Substitutions in a nanobody against a bacterial ParE-like toxin

The target was a bacterial type II toxin-antitoxin system ParE-like toxin domain-containing protein: MKLVLKDEAVRRLKRIGARDKAKVKKKIYSLLTDPFQGKMLTGKLKDFRSVKAWPLRIIYTFDPVTRIVEIETIDYRGNVYKN

Starting nanobody (numbered sequentially, without an antibody scheme): EVQLLESGGGEVQPGGSLRLSCAASGFLLSDYGNSWYRQAPGKQREWVSTILRDGLTVYAESVKGRFTISRDNAKNTLYLQMSSLRAEDTAVYYCAALNIELNPETMTLTKDIAYWGQGTLVTVKP

Predicted structure:
């Protein structure tokens, strides 16, 4: 199984402090082992899933055919996304 | 020459506790990520917990707060402390050594199982 950090996620991760980065790292590893755990999003984001790494959340996709997880972005909870 | 050997399984009542051990020979656990998996009768093998090379621990949601993974590098042994056991925890428990690598050019993580243990049976009575 592979997990790819997309450019937006990499950029956001570089700006996160060490304590929050550790939480995000733990959650990213958990997705590498269980990619279905995230809540499915609706509407414009219907192909995406979300998991929490409080105070942040991780938006990702999983393709069960290729078995690739793609981390799309990492942001603060409660915000409505604009593509 | 390479071996992972689990022990500590047995029968226990609901709410009980059990400590599993996994002794490694032929290699150092500290050179790998180390995991516990379990397989209940008629089900697919499922991930339980991992300790990374740097010591960071990660748990499946179904066991978080009840199970604790740890590693004793001096004894080359992986542990799983299980508490508040439930009937659904009944399974054969396997330890595994993992290759987890980051390619910094592509920002890609890969995970592969290098070695599996033989398994130890945990039975939680209904």
């Amino acid at each position: 199984m592979k997990l790819v950090l997309k450019d937006e996620a990499v950029r956001r991760l570089k700006r996160i402090g060490a304590r929050d980065k550790a939480k995000v790292k733990k959650k990213i590893y958990s997705l590498l082992t269980d990619p279905f755990q995230g809540k499915m999003l609706t509407g414009k984001l219907k192909d995406f899933r979300s998991v929490k790494a409080w105070p942040l959340r991780i938006i990702y996709t999983f393709d069960p055919v290729t078995r690739i997880v793609e981390i799309e972005t990492i942001d603060y909870r409660g915000n409505v996304y604009k593509n | 020459e390479v071996q992972l050997l689990e022990s500590g399984g047995g029968e226990v009542q609901p709410g009980g506790s059990l400590r599993l051990s996994c002794a490694a020979s032929g290699f150092l656990l500290s050179d790998y990520g180390n995991s516990w998996y379990r397989q209940a009768p008629g089900k697919q093998r499922e991930w339980v917990s991992t300790i990374l090379r740097d010591g960071l621990t990660v748990y499946a949601e179904s066991v978080k707060g009840r199970f604790t993974i740890s590693r004793d590098n001096a004894k080359n042994t992986l542990y799983l402390q299980m508490s508040s056991l439930r009937a659904e925890d009944t399974a054969v428990y396997y330890c595994a050594a993992l290759n987890i690598e980051l390619n910094p050019e592509t920002m890609t993580l890969t995970k592969d199982i290098a070695y599996w243990g033989q398994g130890t049976l945990v039975t939680v009575k209904p």

All structures and binding effects described here were inferred by computation, and none was measured.

1. The first variant, M107Y/K111L, ranked higher than the starting design and became the reference. Both positions lay in CDR3 and kept their backbone hydrogen bonds, 107 to target Leu5 and 111 to target Met1. Tyr107 gave up methionine's packing against Leu5, still touched target Val10 and added a hydrogen bond to target Lys14. Leu111 stayed against target Leu32, a suitable neighbour for a nonpolar side chain, although both this position and binder Ile100 lost contact with target Tyr29. Either substitution could have supplied the gain.

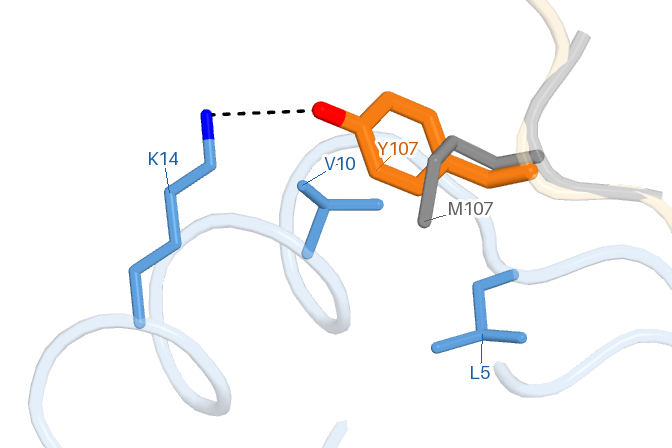
M107Y beside target Leu5, Val10 and Lys14, with the old side chain in gray, the new one in orange and target residues in blue. These views use one predicted model apiece and draw its polar contacts as dashes; the discussion ignores those that don't recur across predictions.

2. T110W/L111I was predicted to be strongly deleterious and was discarded. In the reference, binder Thr110 only grazed target Met1 and Lys2, while Leu111 bonded to the Met1 backbone and leaned on target Leu32. The variant could not be placed reliably on the target. A bulky indole next to a beta-branched isoleucine may have disturbed the backbone pairing at this end of the target's strand.

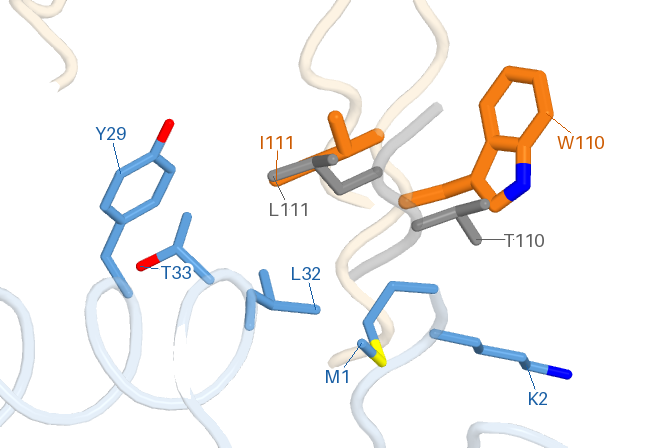
T110W/L111I with target Met1, Lys2, Tyr29, Leu32 and Thr33.

3. With V58S/T108Y, the nanobody was expected to be a much weaker binder, so the reference stood. Val58 in CDR2 had rested against Ser30 on a target helix, and Thr108 in CDR3 had lain across Lys2 and Val4 on the target strand. No dependable complex emerged for the variant. Serine offered less nonpolar surface and tyrosine needed much more room, and either change might have been responsible.

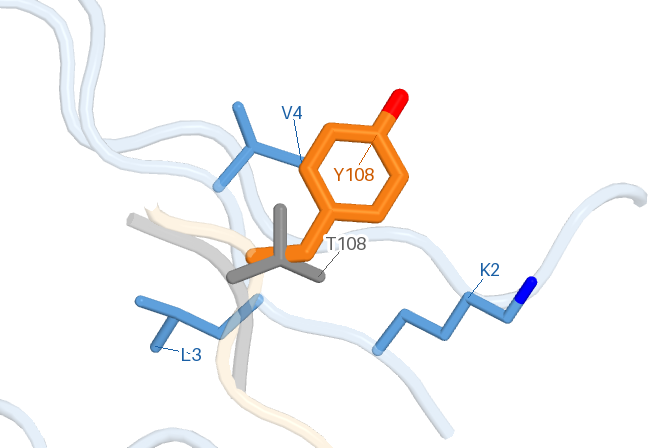
T108Y next to target Lys2, Leu3 and Val4.

4. Y107F/L109N ranked far lower than the reference and was dropped. Phenylalanine lacked the hydroxyl of binder Tyr107, which had been hydrogen bonded to target Lys14. Asparagine put a polar amide where binder Leu109 had nestled against target Leu3 and Tyr29. Losing that hydrophobic contact was a plausible cause, but the variant's binding geometry was too uncertain to confirm it.

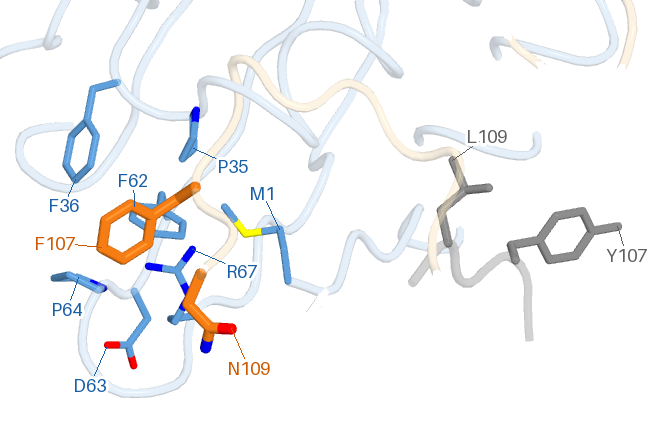
Y107F/L109N overlaid on the earlier design's pose, with target residues including Met1, Pro35, Phe36 and Phe62.

5. The pair L52S/L109Y was predicted to be roughly neutral and was not carried forward. Ser52 in CDR2 touched target Tyr29, as leucine had. Tyr109 kept the backbone hydrogen bond and packing with target Leu3, and traded Tyr29 for target Leu5, Ile28 and Leu32. Binder Leu56, Val58 and Ile100 picked up contacts with Tyr29, while binder Tyr107 lost its bond to target Lys14 and Thr108 lost its contact with target Lys2. There appeared to be room for an aromatic ring at 109, with gains and losses perhaps cancelling.

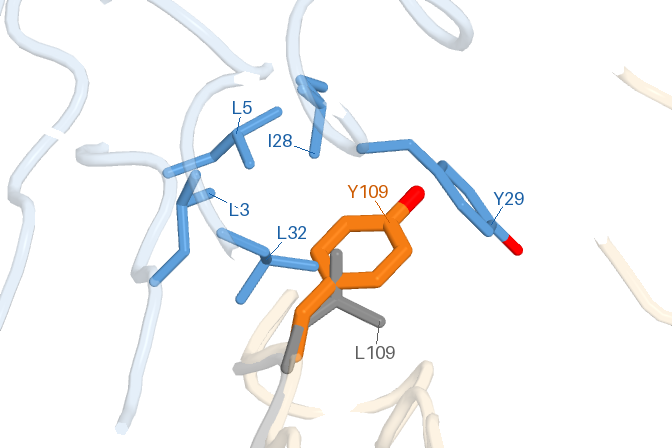
L109Y among target Leu3, Leu5, Ile28, Tyr29 and Leu32.

6. V58I/N99K was expected to be a stronger binder, and both substitutions entered the reference. Where binder Val58 had touched only target Ser30, the slightly longer isoleucine also reached Lys26 and Tyr29 along the same helix. Position 99 in CDR3 had no lasting target contact as either asparagine or lysine, and binder Tyr107 lost its hydrogen bond to target Lys14. Fuller coverage of the helix was the most visible explanation, although an indirect contribution from Lys99 could not be excluded.

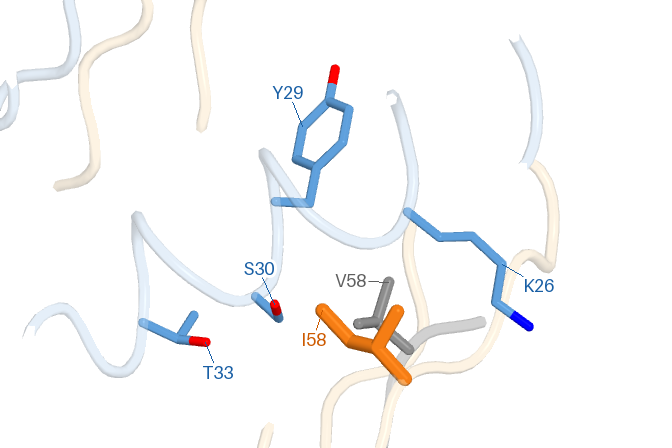
V58I alongside target Lys26, Tyr29, Ser30 and Thr33.

7. Next came I58N/L111E, which ranked far lower and was set aside. Binder Ile58 had covered target Lys26, Tyr29 and Ser30, and Leu111 had sat against target Leu32. The variant yielded no trustworthy bound structure. Amides and carboxylates are costly to remove from water without polar partners, so both were probably poor replacements for these hydrocarbon side chains.

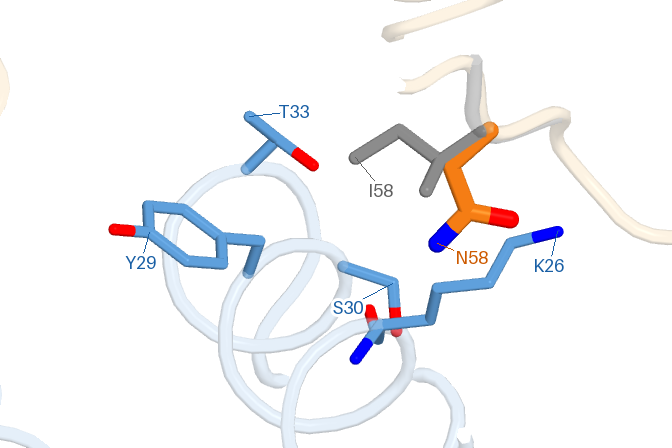
I58N superimposed on the earlier design's pose, with target Lys26, Tyr29, Ser30 and Thr33.

8. T57K/T108I was predicted to be deleterious, leaving the reference unchanged. Position 57 in CDR2 only brushed target Lys26 before and after. Ile108 touched target Lys2 and Val4 just as threonine had, and binder Tyr107 and Leu109 gained packing against target Leu5 and Leu32, respectively. These contacts did not explain the decline. Repulsion between the new lysine and target Lys26 was one possibility, and a preference for threonine at 108 was another.

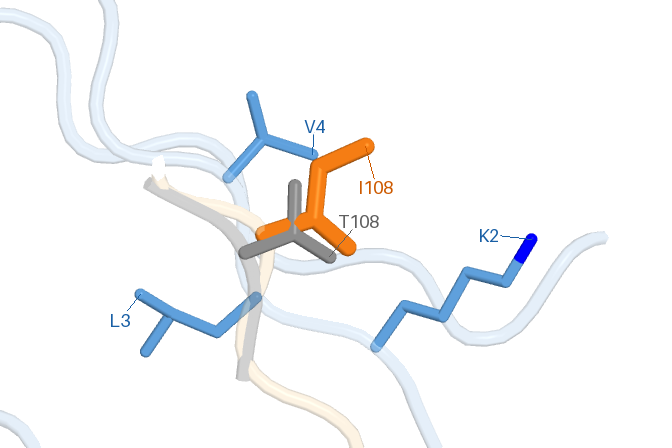
T108I with target Lys2, Leu3 and Val4.

9. A much weaker binder was expected from T108V/T110L, and it was not kept. In the reference, both binder threonines contacted target Lys2, and Thr108 also met target Val4. The variant had no well-defined position on the target. Valine is nearly the same shape as threonine, so the cause may have been the loss of the hydroxyls or the replacement of a strand-favoring residue at 110 by the larger leucine.

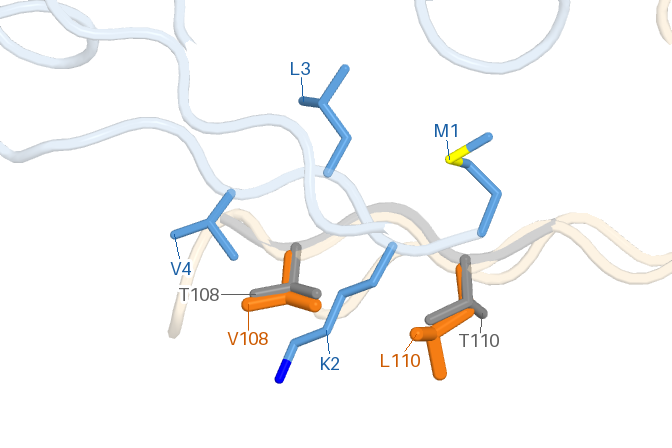
T108V/T110L along target Met1, Lys2, Leu3 and Val4.

10. Y107M/T108W ranked far lower than the reference and was rejected. Binder Tyr107 had paired with the backbone of target Leu5 and touched Val10, with Thr108 beside target Lys2 and Val4. No convincing complex was found for the variant. Methionine had been compatible with this site in the starting design, which cast more suspicion on the large tryptophan, though the reversion may also have cost something.

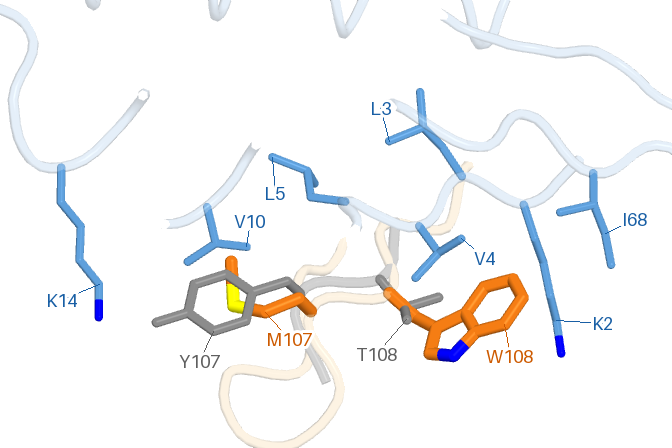
Y107M/T108W near target Lys2, Val4, Leu5, Val10 and Lys14.

11. The variant L56T/L109V was expected to be a weaker binder and was not adopted. Thr56 in CDR2 retained leucine's contact with target Lys26. Val109 preserved the backbone hydrogen bond to target Leu3, but its shorter side chain touched target Leu32 in place of Leu3 and Tyr29. Binder Tyr107 regained its bond to target Lys14, which apparently did not make up for the reduced hydrophobic bulk at one or both positions.

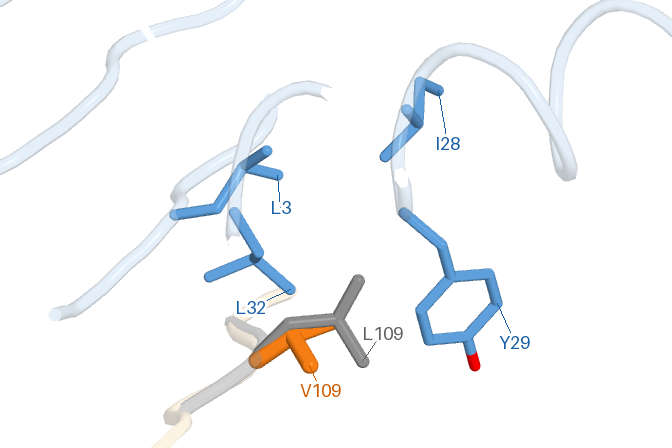
L109V with target Leu3, Ile28, Tyr29 and Leu32.

12. Combining Y107F/T108I was predicted to be deleterious, and the reference stayed. Binder Phe107 kept the backbone bond to target Leu5 and the contact with Val10, and added packing against Leu5. Binder Ile108 held on to target Lys2 but lost Val4. T108I had also been part of variant 8, which suggested that threonine suited this position better, although neither variant tested it alone.

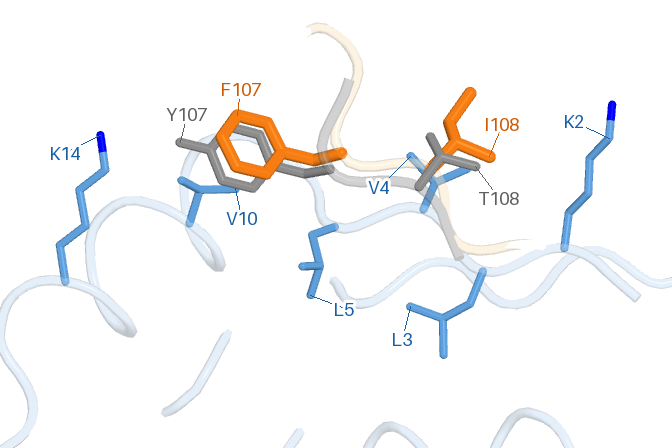
Y107F/T108I beside target Lys2, Val4, Leu5, Val10 and Lys14.

13. L56V/I58V ranked lower, so neither substitution was retained. Both shortened CDR2 side chains still touched target Lys26, but position 58 no longer reached target Tyr29 or Ser30. This agreed with variant 6 in suggesting that isoleucine's extra carbon helped span the helix surface. The smaller residue at 56 may have shared in the loss.

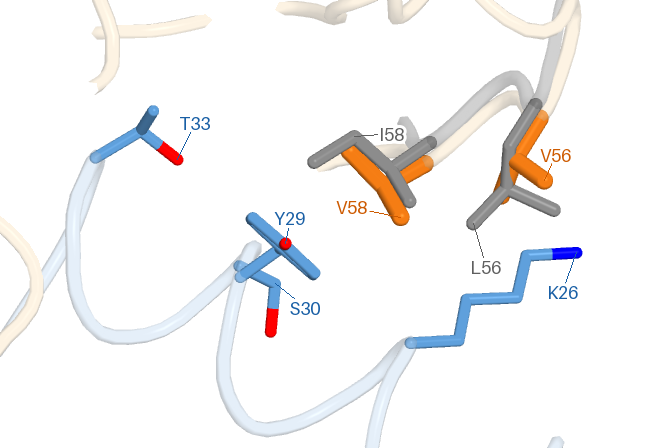
L56V/I58V facing target Lys26, Tyr29, Ser30 and Thr33.

14. For L109K/T110S, the predicted effect was strongly deleterious, and the reference was kept. Binder Leu109 had lain against target Leu3 and Tyr29, and Thr110 against target Lys2. The variant's placement was too doubtful to assign new contacts. A charged lysine in the hydrophobic patch between strand and helix was the likelier problem, although serine also favors a strand conformation less than threonine does.

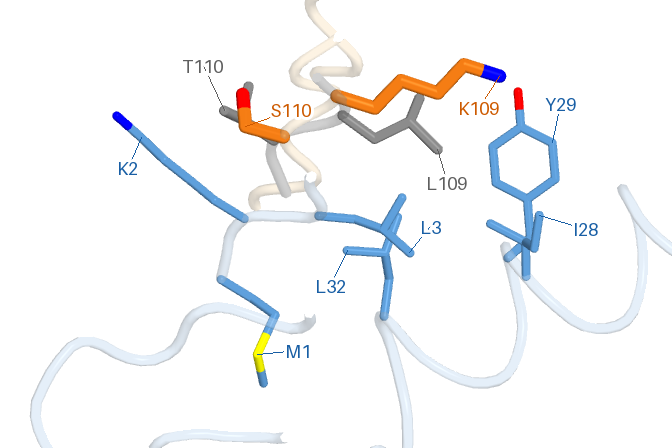
L109K/T110S with target Met1, Lys2, Leu3, Ile28, Tyr29 and Leu32.

15. Y107R/L111P was expected to be a far weaker binder and went no further. Binder Tyr107 and Leu111 had secured the two ends of the paired segment through backbone bonds to target Leu5 and Met1. No reliable arrangement was obtained after the substitutions. Proline has no backbone amide hydrogen and fits poorly in paired strands, so it may have broken that pairing, while arginine would have brought positive charge near target Lys14.

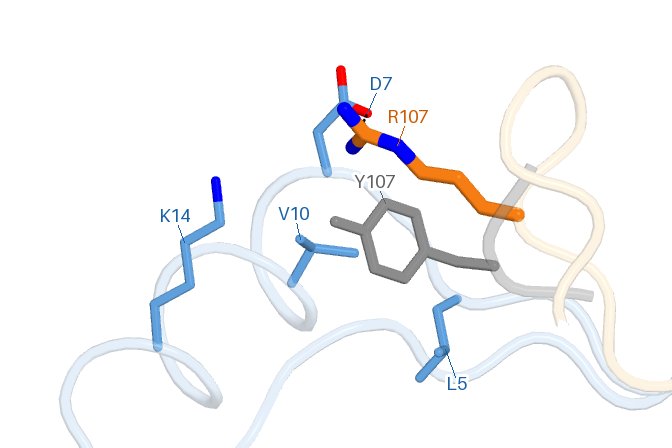
Y107R near target Leu5, Asp7, Val10 and Lys14.

16. G33S/A114P was predicted to be beneficial and became the reference. Neither position 33 in CDR1 nor 114 in CDR3 had a persistent target contact before or after. Elsewhere, binder Ile100 and Leu109 gained contact with target Leu32, binder Leu111 settled against target Met1, and binder Thr110 lost its contact with target Lys2. The effect was presumably indirect. Proline may have stiffened the base of CDR3, or serine may have restricted a flexible glycine site, but their contributions could not be separated.

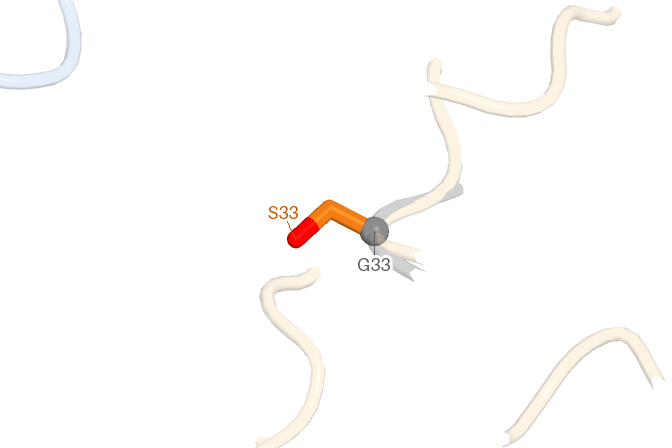
G33S in the binder, with no target residue close enough to be drawn.

17. I58R/Y107L ranked far lower and did not replace the reference. Binder Ile58 had spanned target Lys26, Tyr29 and Ser30, while Tyr107 had touched target Val10 and bonded to the Leu5 backbone. The modelled variant had no clear binding orientation. A long, positive arginine probably suited the helix surface near Lys26 poorly, and losing the aromatic ring at 107 may have added to the cost.

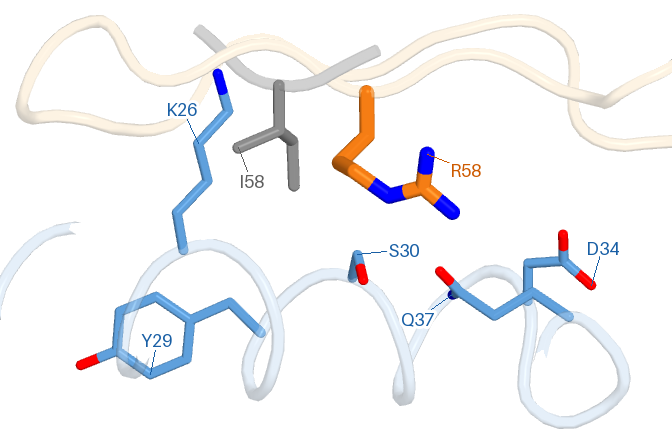
I58R with target Lys26, Tyr29, Ser30, Asp34 and Gln37.

The best design overall was variant 16, which carried G33S/V58I/N99K/M107Y/K111L/A114P. It ranked far higher than the starting nanobody, and its interface was predicted with confidence.

Final sequence: EVQLLESGGGEVQPGGSLRLSCAASGFLLSDYSNSWYRQAPGKQREWVSTILRDGLTIYAESVKGRFTISRDNAKNTLYLQMSSLRAEDTAVYYCAALKIELNPETYTLTLDIPYWGQGTLVTVKP

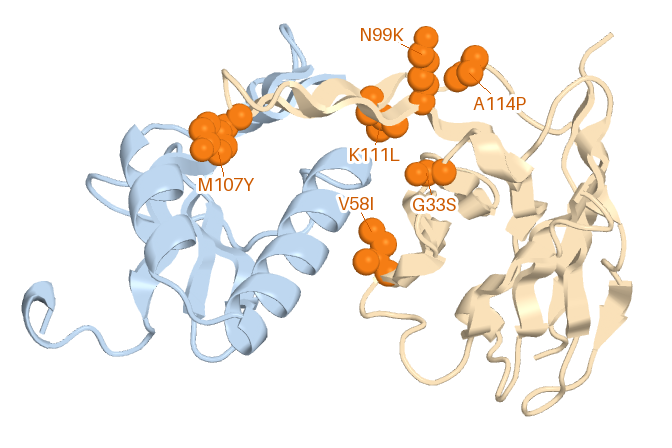
The whole final complex, with the target in pale blue, the binder in pale orange and the side chains that differ from the start as orange spheres.

The predictions favored a binder that paired CDR3 with the target's N-terminal strand and covered the neighbouring helix. Binder positions 107, 109 and 111 made backbone hydrogen bonds to target Leu5, Leu3 and Met1, respectively. The preferred side chains were tyrosine at 107, against target Val10, and leucine at 109 and 111, which joined binder Ile100 around the hydrophobic patch of target Leu3, Tyr29 and Leu32. Tyrosine also appeared tolerable at 109. The hydrogen bond to target Lys14 seemed dispensable, since the best design lacked it. Threonine remained the choice at 108 and 110, as every variant that changed either ranked lower.

On the helix, the predictions favored isoleucine at binder position 58, across target Lys26, Tyr29 and Ser30, with leucine at 56. Framework Trp47 covered target Ser30, Thr33 and Asp34. The binder's acidic Asp54 and Glu61 formed salt bridges with target Lys25 and Lys27, although binder Lys64 also placed a like charge near Lys27. Those framework residues and Asp54 were never varied. Away from the contact surface, Ser33 and Pro114 were favored as a pair.

Because substitutions always came in pairs, the warnings for single positions remained inferences. The predictions disfavored variants with polar or charged residues at 58 or 109, smaller side chains at 56 or 58, valine at 109, large aromatics at 108 or 110, and glutamate or proline at 111. They favored keeping the paired backbone and its threonines intact, with enough hydrophobic bulk at 58, 109 and 111 to reach the helix.